# Designing a minibinder against an Alicyclobacillus CoA-binding protein

This site on the CoA-binding protein from Alicyclobacillus poses a mixed chemical problem. Leucine, proline and methionine side chains near the end of the chain lie beside aspartates, histidines and exposed backbone, so a binder has to cover nonpolar surface without stranding polar groups.

The target sequence is: MPLSSDHEIANLLADTHTIAVIGVPDRPGTAPYEVASYQQSQGYRLFPINDQEKTVLGFQAKASLSDIREPIDVVDVFASPEDVPAIADAAIQARAKALWLQPGAHHPEAVRKAEAAGLTVVTDKCFMKEHRRLLSDLPM

The starting binder, a helical protein of 70 residues, is: NRTYDRLKRFAERFGREVLKAYFRRTYRRFRRDPEYREFFRRLDDPDISDEEFYRTLLEIYERFFRRLRQ

Predicted starting complex, target first:
């Protein structure tokens, strides 16, 4: 079952260090860019995944999840539902701890597959809104 | 004090282990600093009192917060 309790989501957010971010254009003012910029401001280590652009948020983008040479805590996904199954497969292959599907990226079959492979799943929730709601009162 | 009260309210809602995980990850760049190691040794003590737990978190914040920006 995807995480739905505040305690479970807060624990994931508190215990996350590395985030691979999929579907973030290098375009300030878009919602995905704002969320990723927020994640950076909160001390998360970001790996933008993009095979079409060389840089995102001032970082060198990785072409795929397999190019990340350290543990991935969260794969954070801005995508249409049709693209989510392939992304979930890649997250499973990379042995990510969690798959986070941003609003509009929900895919029930991909969610079931990721959970069956042992990943924690958050679906149809904005990472930034949840982080502000649950952790913004902590010093950092 | 205000920070202490915020930490306590957070732990009442989400548990001390979530709060400890947050501090451990937030200040992880200092994980080889002897003070960091001593603070987390105290926090990991199963017999730590609630008051000592929150006081230790405040010490971490006061010691390392400004250094996060360097």
């Amino acid at each position: 079952m995807p995480l739905s309790s505040d305690h479970e989501i807060a624990n994931l957010l508190a215990d996350t260090h590395t985030i691979a971010v999929i579907g973030v254009p290098d375009r300030p003012g878009t919602a995905p860019y704002e969320v990723a910029s927020y994640q950076q401001s909160q001390g998360y280590r970001l790996f933008p995944i993009n095979d079409q652009e060389k840089t995102v948020l001032g970082f060198q983008a990785k072409a795929s999840l397999s190019d990340i040479r350290e543990p991935i805590d969260v794969v954070d996904v801005f995508a249409s539902p049709e693209d989510v199954p392939a992304i979930a497969d890649a997250a499973i292959q990379a042995r990510a701890k969690a798959l986070w599907l941003q609003p509009g990226a929900h895919h029930p079959e991909a969610v079931r597959k990721a959970e069956a492979a042992g990943l924690t799943v958050v679906t149809d929730k904005c990472f930034m809104k949840e982080h502000r709601r649950l952790l913004s009162d902590l010093p950092m | 004090n205000r920070t202490y009260d915020r930490l306590k309210r957070f732990a009442e809602r989400f548990g001390r282990e979530v709060l400890k995980a947050y501090f451990r990850r937030t200040y992880r760049r200092f994980r080889r600093d002897p003070e960091y190691r001593e603070f987390f040794r105290r926090l990991d003590d199963p017999d730590i009192s609630d008051e000592e737990f929150y006081r230790t978190l405040l010490e971490i914040y006061e010691r390392f917060f400004r250094r996060l920006r360097q």

All structures and binding changes here are computed by a model, not measured. Each step mutates the parent sequence, meaning the best design so far, and its mutations are carried forward only where stated. Target residues are always marked as such; all others belong to the binder.

## Step 1: F14L, Y22W and L68F

Predicted binding under F14L, Y22W and L68F is preserved. L14 keeps most of the phenylalanine's contacts, and F68 still meets target M140. W22 loses the tyrosine's hydrogen bond to the target P139 backbone but reaches target A14 and M140, while R13 switches its salt bridge from target D6 to target D137. Gains and losses may cancel.

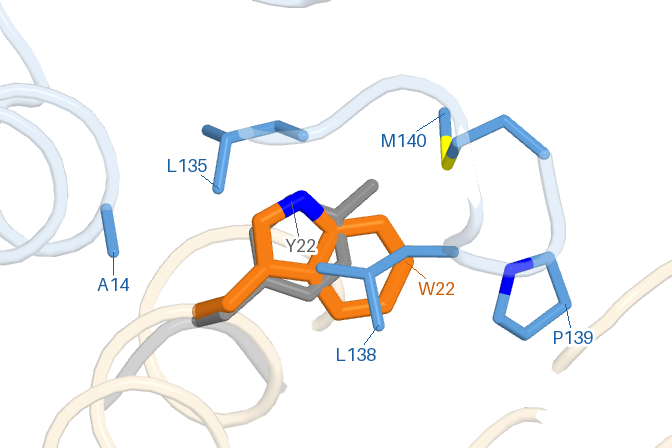
Y22W beside target A14, L135, L138, P139 and M140, with the old side chain gray, the new one orange and target residues blue. Each close-up shows one of several predicted models, with close polar atoms joined by dashes; some don't hold up in repeat predictions, and the text doesn't count them.

## Step 2: T26R

If T26R goes ahead, the parent sequence is expected to be outperformed. In helix 2, threonine only rests against target M140. Arginine keeps that contact and hydrogen-bonds to the backbones of target Q42 and M140, probably because its long side chain brings donors within reach of both. T26R is carried forward.

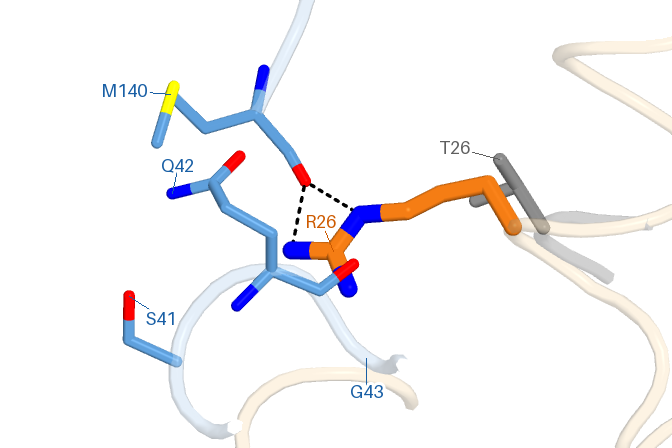
T26R with target S41, Q42, G43 and M140.

## Step 3: L7Y and L68V

With the parent sequence as the baseline, L7Y and L68V lower predicted affinity. Y7 in helix 1 meets target P139 as leucine does, while V68 in helix 4 gives up a marginal contact with target M140. These small differences do not clearly explain the drop.

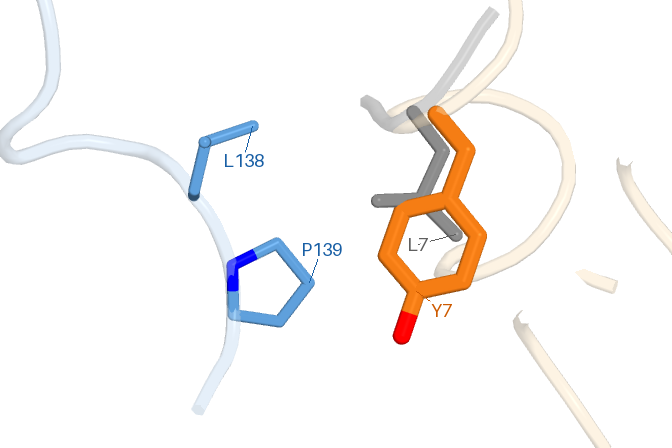
L7Y beside target L138 and P139.

## Step 4: R9K

For R9K, the computed binding verdict is neutral. R9 in helix 1 only grazes target D137, and lysine keeps the charge without finding a lasting partner, which suggests a peripheral position.

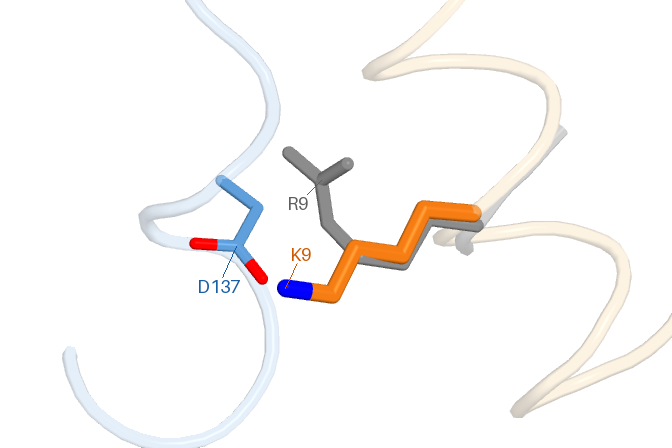
R9K near target D137.

## Step 5: R6Y, V18T and F65Y

The R6Y, V18T and F65Y variant is predicted to bind far more weakly than the parent sequence. Y6 lies against target D137 and P139 but lacks arginine's hydrogen bond to the target backbone. T18 gains a hydrogen bond to target N11, and Y65 stays on target M140. R26 also loses its bond to the target M140 backbone, so part of the cost may be indirect.

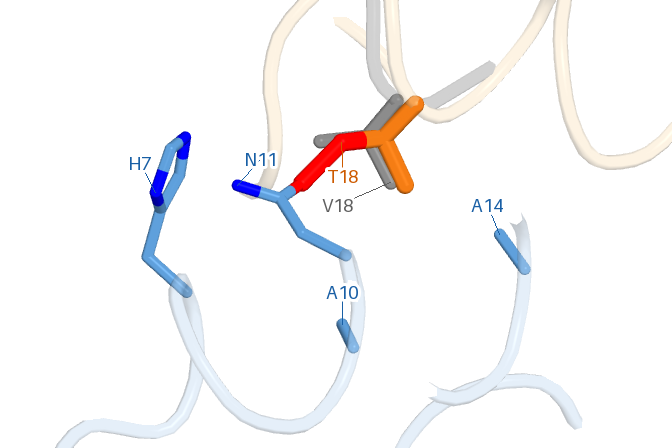
V18T with target H7, A10, N11 and A14.

## Step 6: L19F and L68M

Modelled binding under L19F and L68M is severely impaired. In the parent sequence, L19 in helix 2 sits against target L138 and L68 skims target M140. The variant cannot be placed reliably, so crowding by the larger ring at 19 is only a possibility.

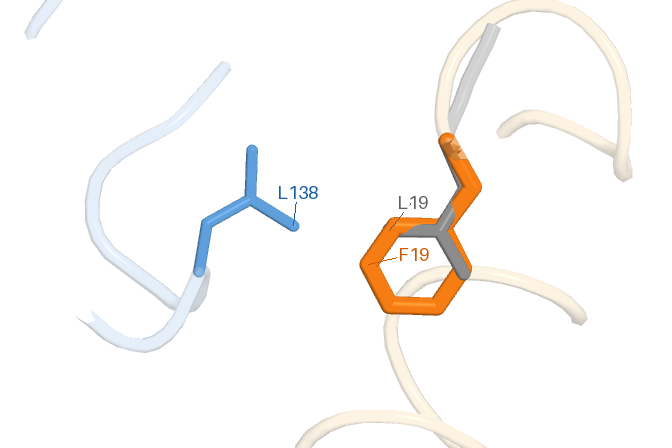
L19F beside target L138.

## Step 7: R6E and F10Y

If R6E and F10Y go ahead, the parent sequence is expected to be much the better binder. No dependable arrangement emerges, but the old contacts suggest reasons. Glutamate replaces a hydrogen-bond donor with a negative charge beside target D137, and tyrosine adds a hydroxyl where F10 covers the nonpolar target L135 and L138.

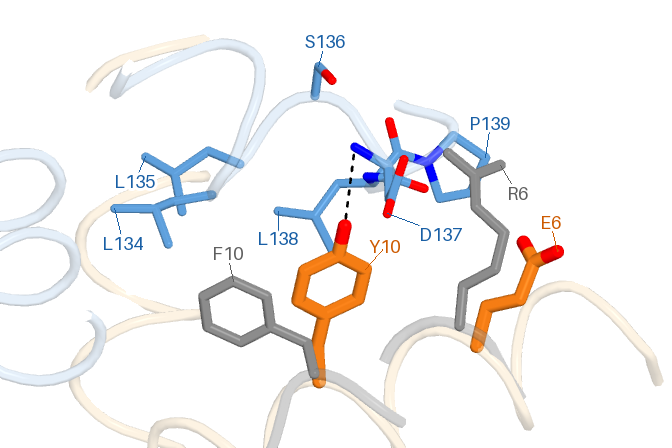
F10Y and R6E along target residues L134 to P139.

## Step 8: F10L, F14L and Y22R

Relative to the parent sequence, F10L, F14L and Y22R sharply lower predicted affinity. The original rings together cover target L134, L135 and L138, and Y22 bonds to the target P139 backbone. Removing them all plausibly strips the interface of its hydrophobic center, though the variant's own contacts are uncertain.

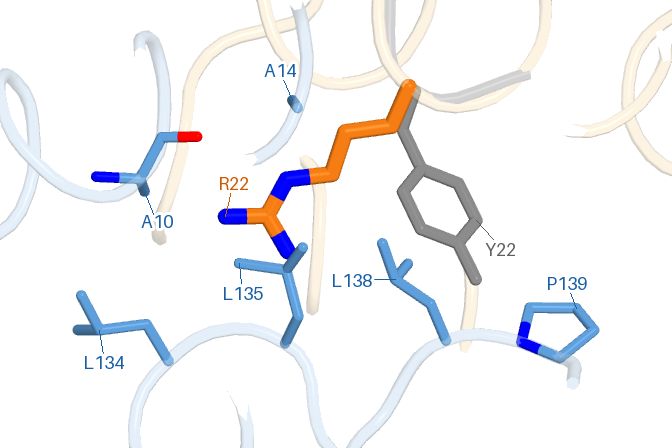
Y22R, laid onto the earlier design's pose, with target A10, A14, L134, L135, L138 and P139.

## Step 9: R6N and E51D

For R6N and E51D, the predicted binding verdict is favorable. N6 only brushes target D137, losing arginine's hydrogen bond, and position 51 in helix 4 has no stable target contact before or after. Y27 gains a bond to the target M140 backbone, but the mutated residues' own contacts do not explain the improvement. Both mutations are carried forward.

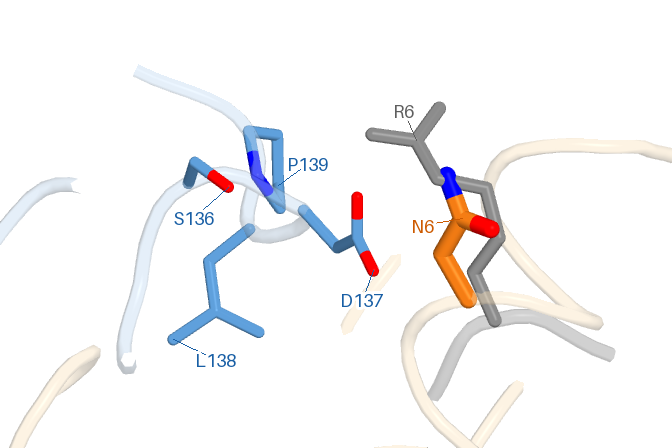
R6N with target S136, D137, L138 and P139.

## Step 10: V18I

The V18I variant and the parent sequence are predicted to bind about equally. Isoleucine in helix 2 keeps the contact with target N11 and extends to target H7, while A21 loses touch with target D15. The extra carbon appears to bring no net benefit.

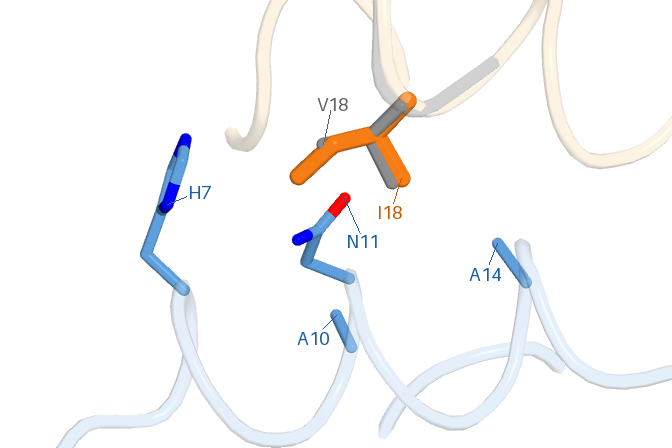
V18I with target H7, A10, N11 and A14.

## Step 11: A21K, R25A and S49P

Computed binding under A21K, R25A and S49P is improved. In helix 2, K21 stays against target D15 and adds a hydrogen bond to target N11. A25 gives up arginine's salt bridge and hydrogen bond with target D15, but removes a positive charge near target K97 and bonds through its backbone to target H17. P49 lies in a loop with no lasting target contact. Relocating the charge may be what helps, although no mutation is isolated. All three are carried forward.

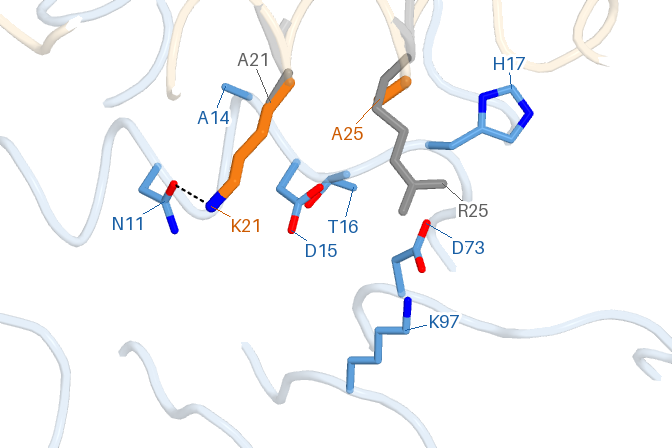
R25A and A21K with target N11, D15, H17 and K97.

## Step 12: L7F

If L7F goes ahead, the parent sequence is expected to be matched. Phenylalanine takes over leucine's contact with target P139 while T3 and F23 lose theirs, so the ring may simply redistribute the packing.

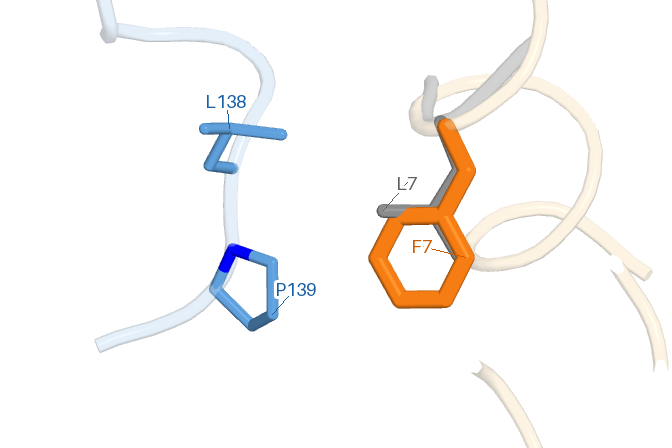
L7F beside target L138 and P139.

## Step 13: F14H, F23K and R26E

Against the parent sequence, F14H, F23K and R26E greatly lower modelled affinity. The complex is too uncertain to read new contacts from. F14 and F23 normally offer nonpolar surface to partners including target L134 and P139, which polar replacements probably suit less well. Glutamate also cannot donate R26's hydrogen bonds to the target backbone.

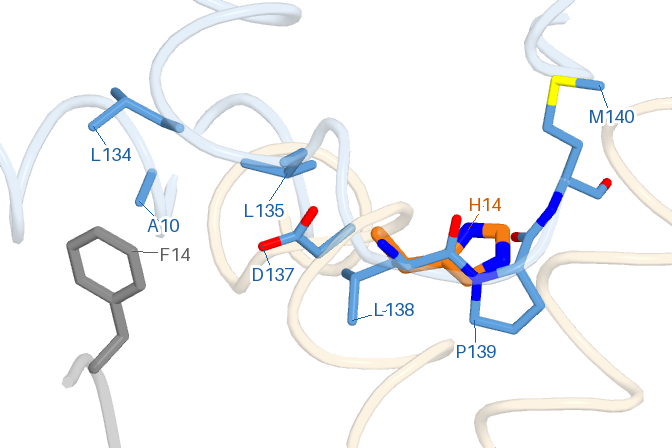
F14H, laid onto the earlier design's pose, with target A10, L134, L135 and L138.

## Step 14: Y22N and F65H

For Y22N and F65H, the computed binding verdict is strongly unfavorable. The shorter N22 still touches target A14 and L138 but loses target L135 and the bond to the target P139 backbone. L19 also comes away from target L138. H65 gains a hydrogen bond to the target M140 backbone, apparently too little to compensate.

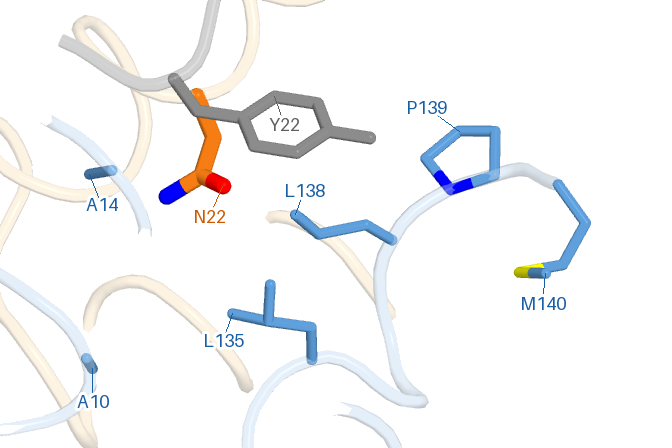
Y22N with target A14, L135, L138 and P139.

## Step 15: R29E and F64Y

The R29E and F64Y variant is predicted to bind about as well as the parent sequence. Neither original residue engages the target consistently. E29, in a loop, just grazes target H17, and Y64 in helix 4 finds no partner, which may be why even a charge reversal is tolerated.

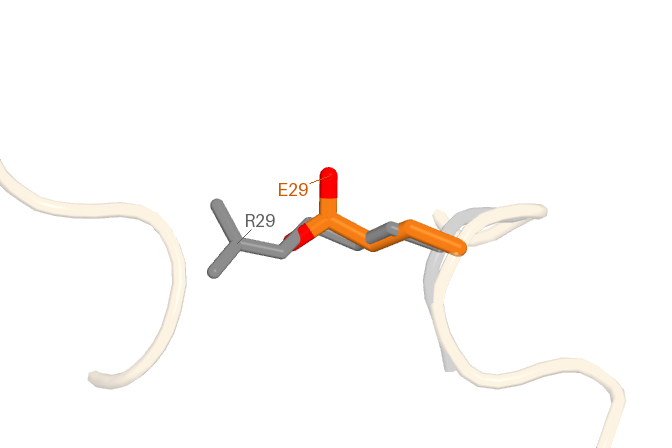
R29E, with no target residue close enough to be drawn.

## Step 16: V18T

Predicted binding under V18T is preserved. Threonine, close to valine in shape, stays against target N11 and adds a hydrogen bond to it, perhaps just repaying the cost of taking its hydroxyl out of water. This points toward R6Y, F65Y or the combination as the problem in step 5, although the parent sequence has since changed.

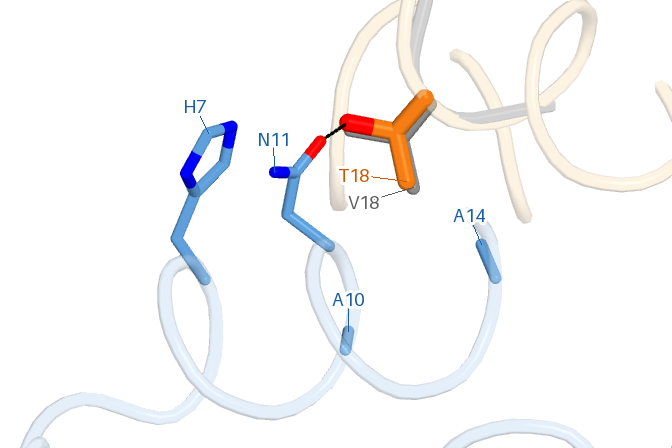
V18T beside target H7, A10, N11 and A14.

## Step 17: F10Y, R13Q and A25P

If F10Y, R13Q and A25P go ahead, the parent sequence is expected to bind far better. With no trustworthy placement of the variant, the reasons are inferred. Y10 again brings a hydroxyl toward the target leucines, and Q13 cannot form the salt bridge with target D6. Proline may distort helix 2 where A25 meets target D15 and H17.

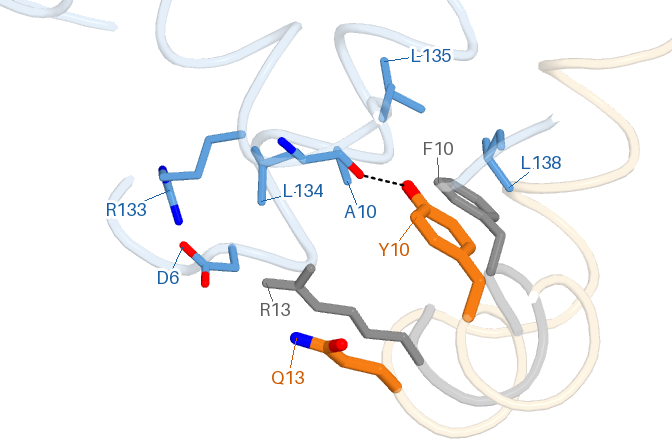
F10Y and R13Q with target D6, R133, L134, L135 and L138.

## Step 18: V18L and R26M

With the parent sequence as the baseline, V18L and R26M steeply lower predicted affinity. L18 spreads over target A10, N11 and A14, while F14 loses its backbone bond to target H7 and L19 leaves target L138. M26 touches target G43 and M140 but cannot make arginine's hydrogen bonds. Either the missing donors or a shift caused by L18 could be responsible.

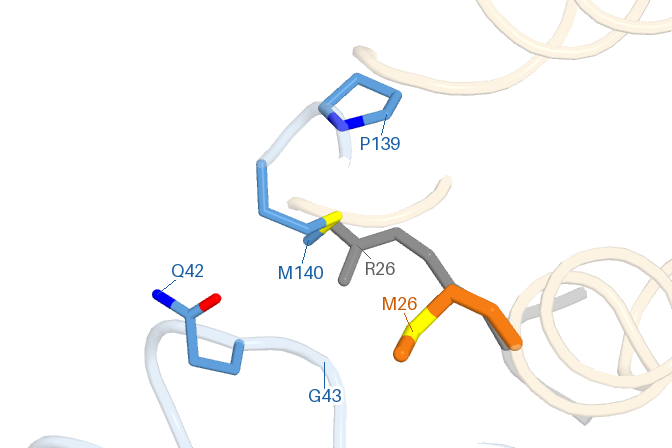
R26M with target Q42, G43, P139 and M140.

## Step 19: R13H, F14H and R26Q

For R13H, F14H and R26Q, the modelled binding verdict is strongly unfavorable. H13 loses the salt bridge with target D6, and H14 no longer reaches target L134. Q26 keeps the bond to the target Q42 backbone but lets go of target M140. These losses in helices 1 and 2 probably add up.

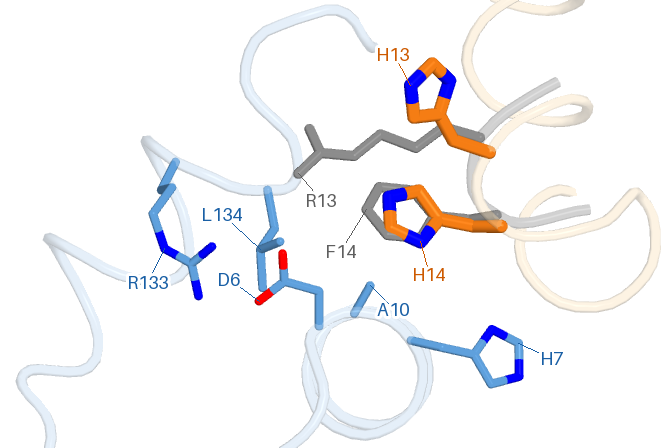
F14H and R13H with target D6, H7, A10, R133 and L134.

## The resulting design

The best design comes from step 11 and carries R6N, A21K, R25A, T26R, S49P and E51D. It is predicted to bind far better than the starting binder, and its interface is modelled with confidence.

Its sequence is: NRTYDNLKRFAERFGREVLKKYFRARYRRFRRDPEYREFFRRLDDPDIPDDEFYRTLLEIYERFFRRLRQ

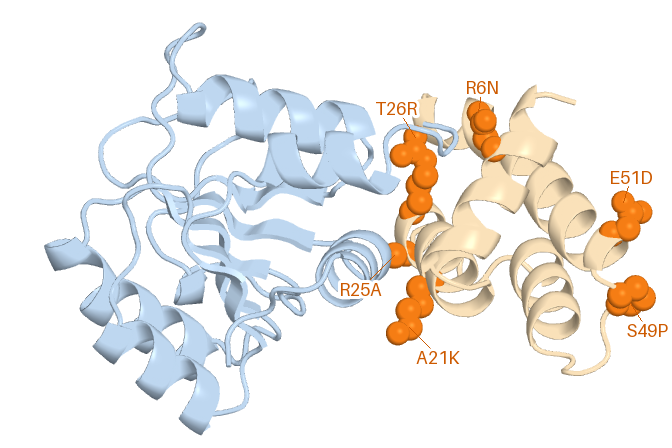
The whole final complex, with the target pale blue, the binder pale orange and side chains that differ from the start as orange spheres.

## What this target wants from a binder

The predictions favor a hydrophobic center, with F10, F14, L19 and Y22 covering target L134, L135 and L138, flanked by L7 on target P139 and F65 on target M140. There is some latitude: position 7 accepts phenylalanine, and leucine at 14 with tryptophan at 22 is tolerated alongside L68F.

Around that center, they favor well-placed hydrogen-bond donors. Arginine at 26, linking the target Q42 and M140 backbones, is the only gain traced to a single mutation. Lysine at 21 with alanine at 25, and asparagine at 6, belong to favorable combinations, while R13 supplies a salt bridge to target D6. Position 18 accepts the β-branched valine, isoleucine and threonine, and positions 9, 29 and 64 tolerate the substitutions tried.

The predictions disfavor variants that make positions 7, 10, 14, 23 or 65 more polar, enlarge L19, remove the ring at 22, put proline at 25, or replace R13 or R26. Each of these warnings comes from mutations made together, so the individual costs remain uncertain.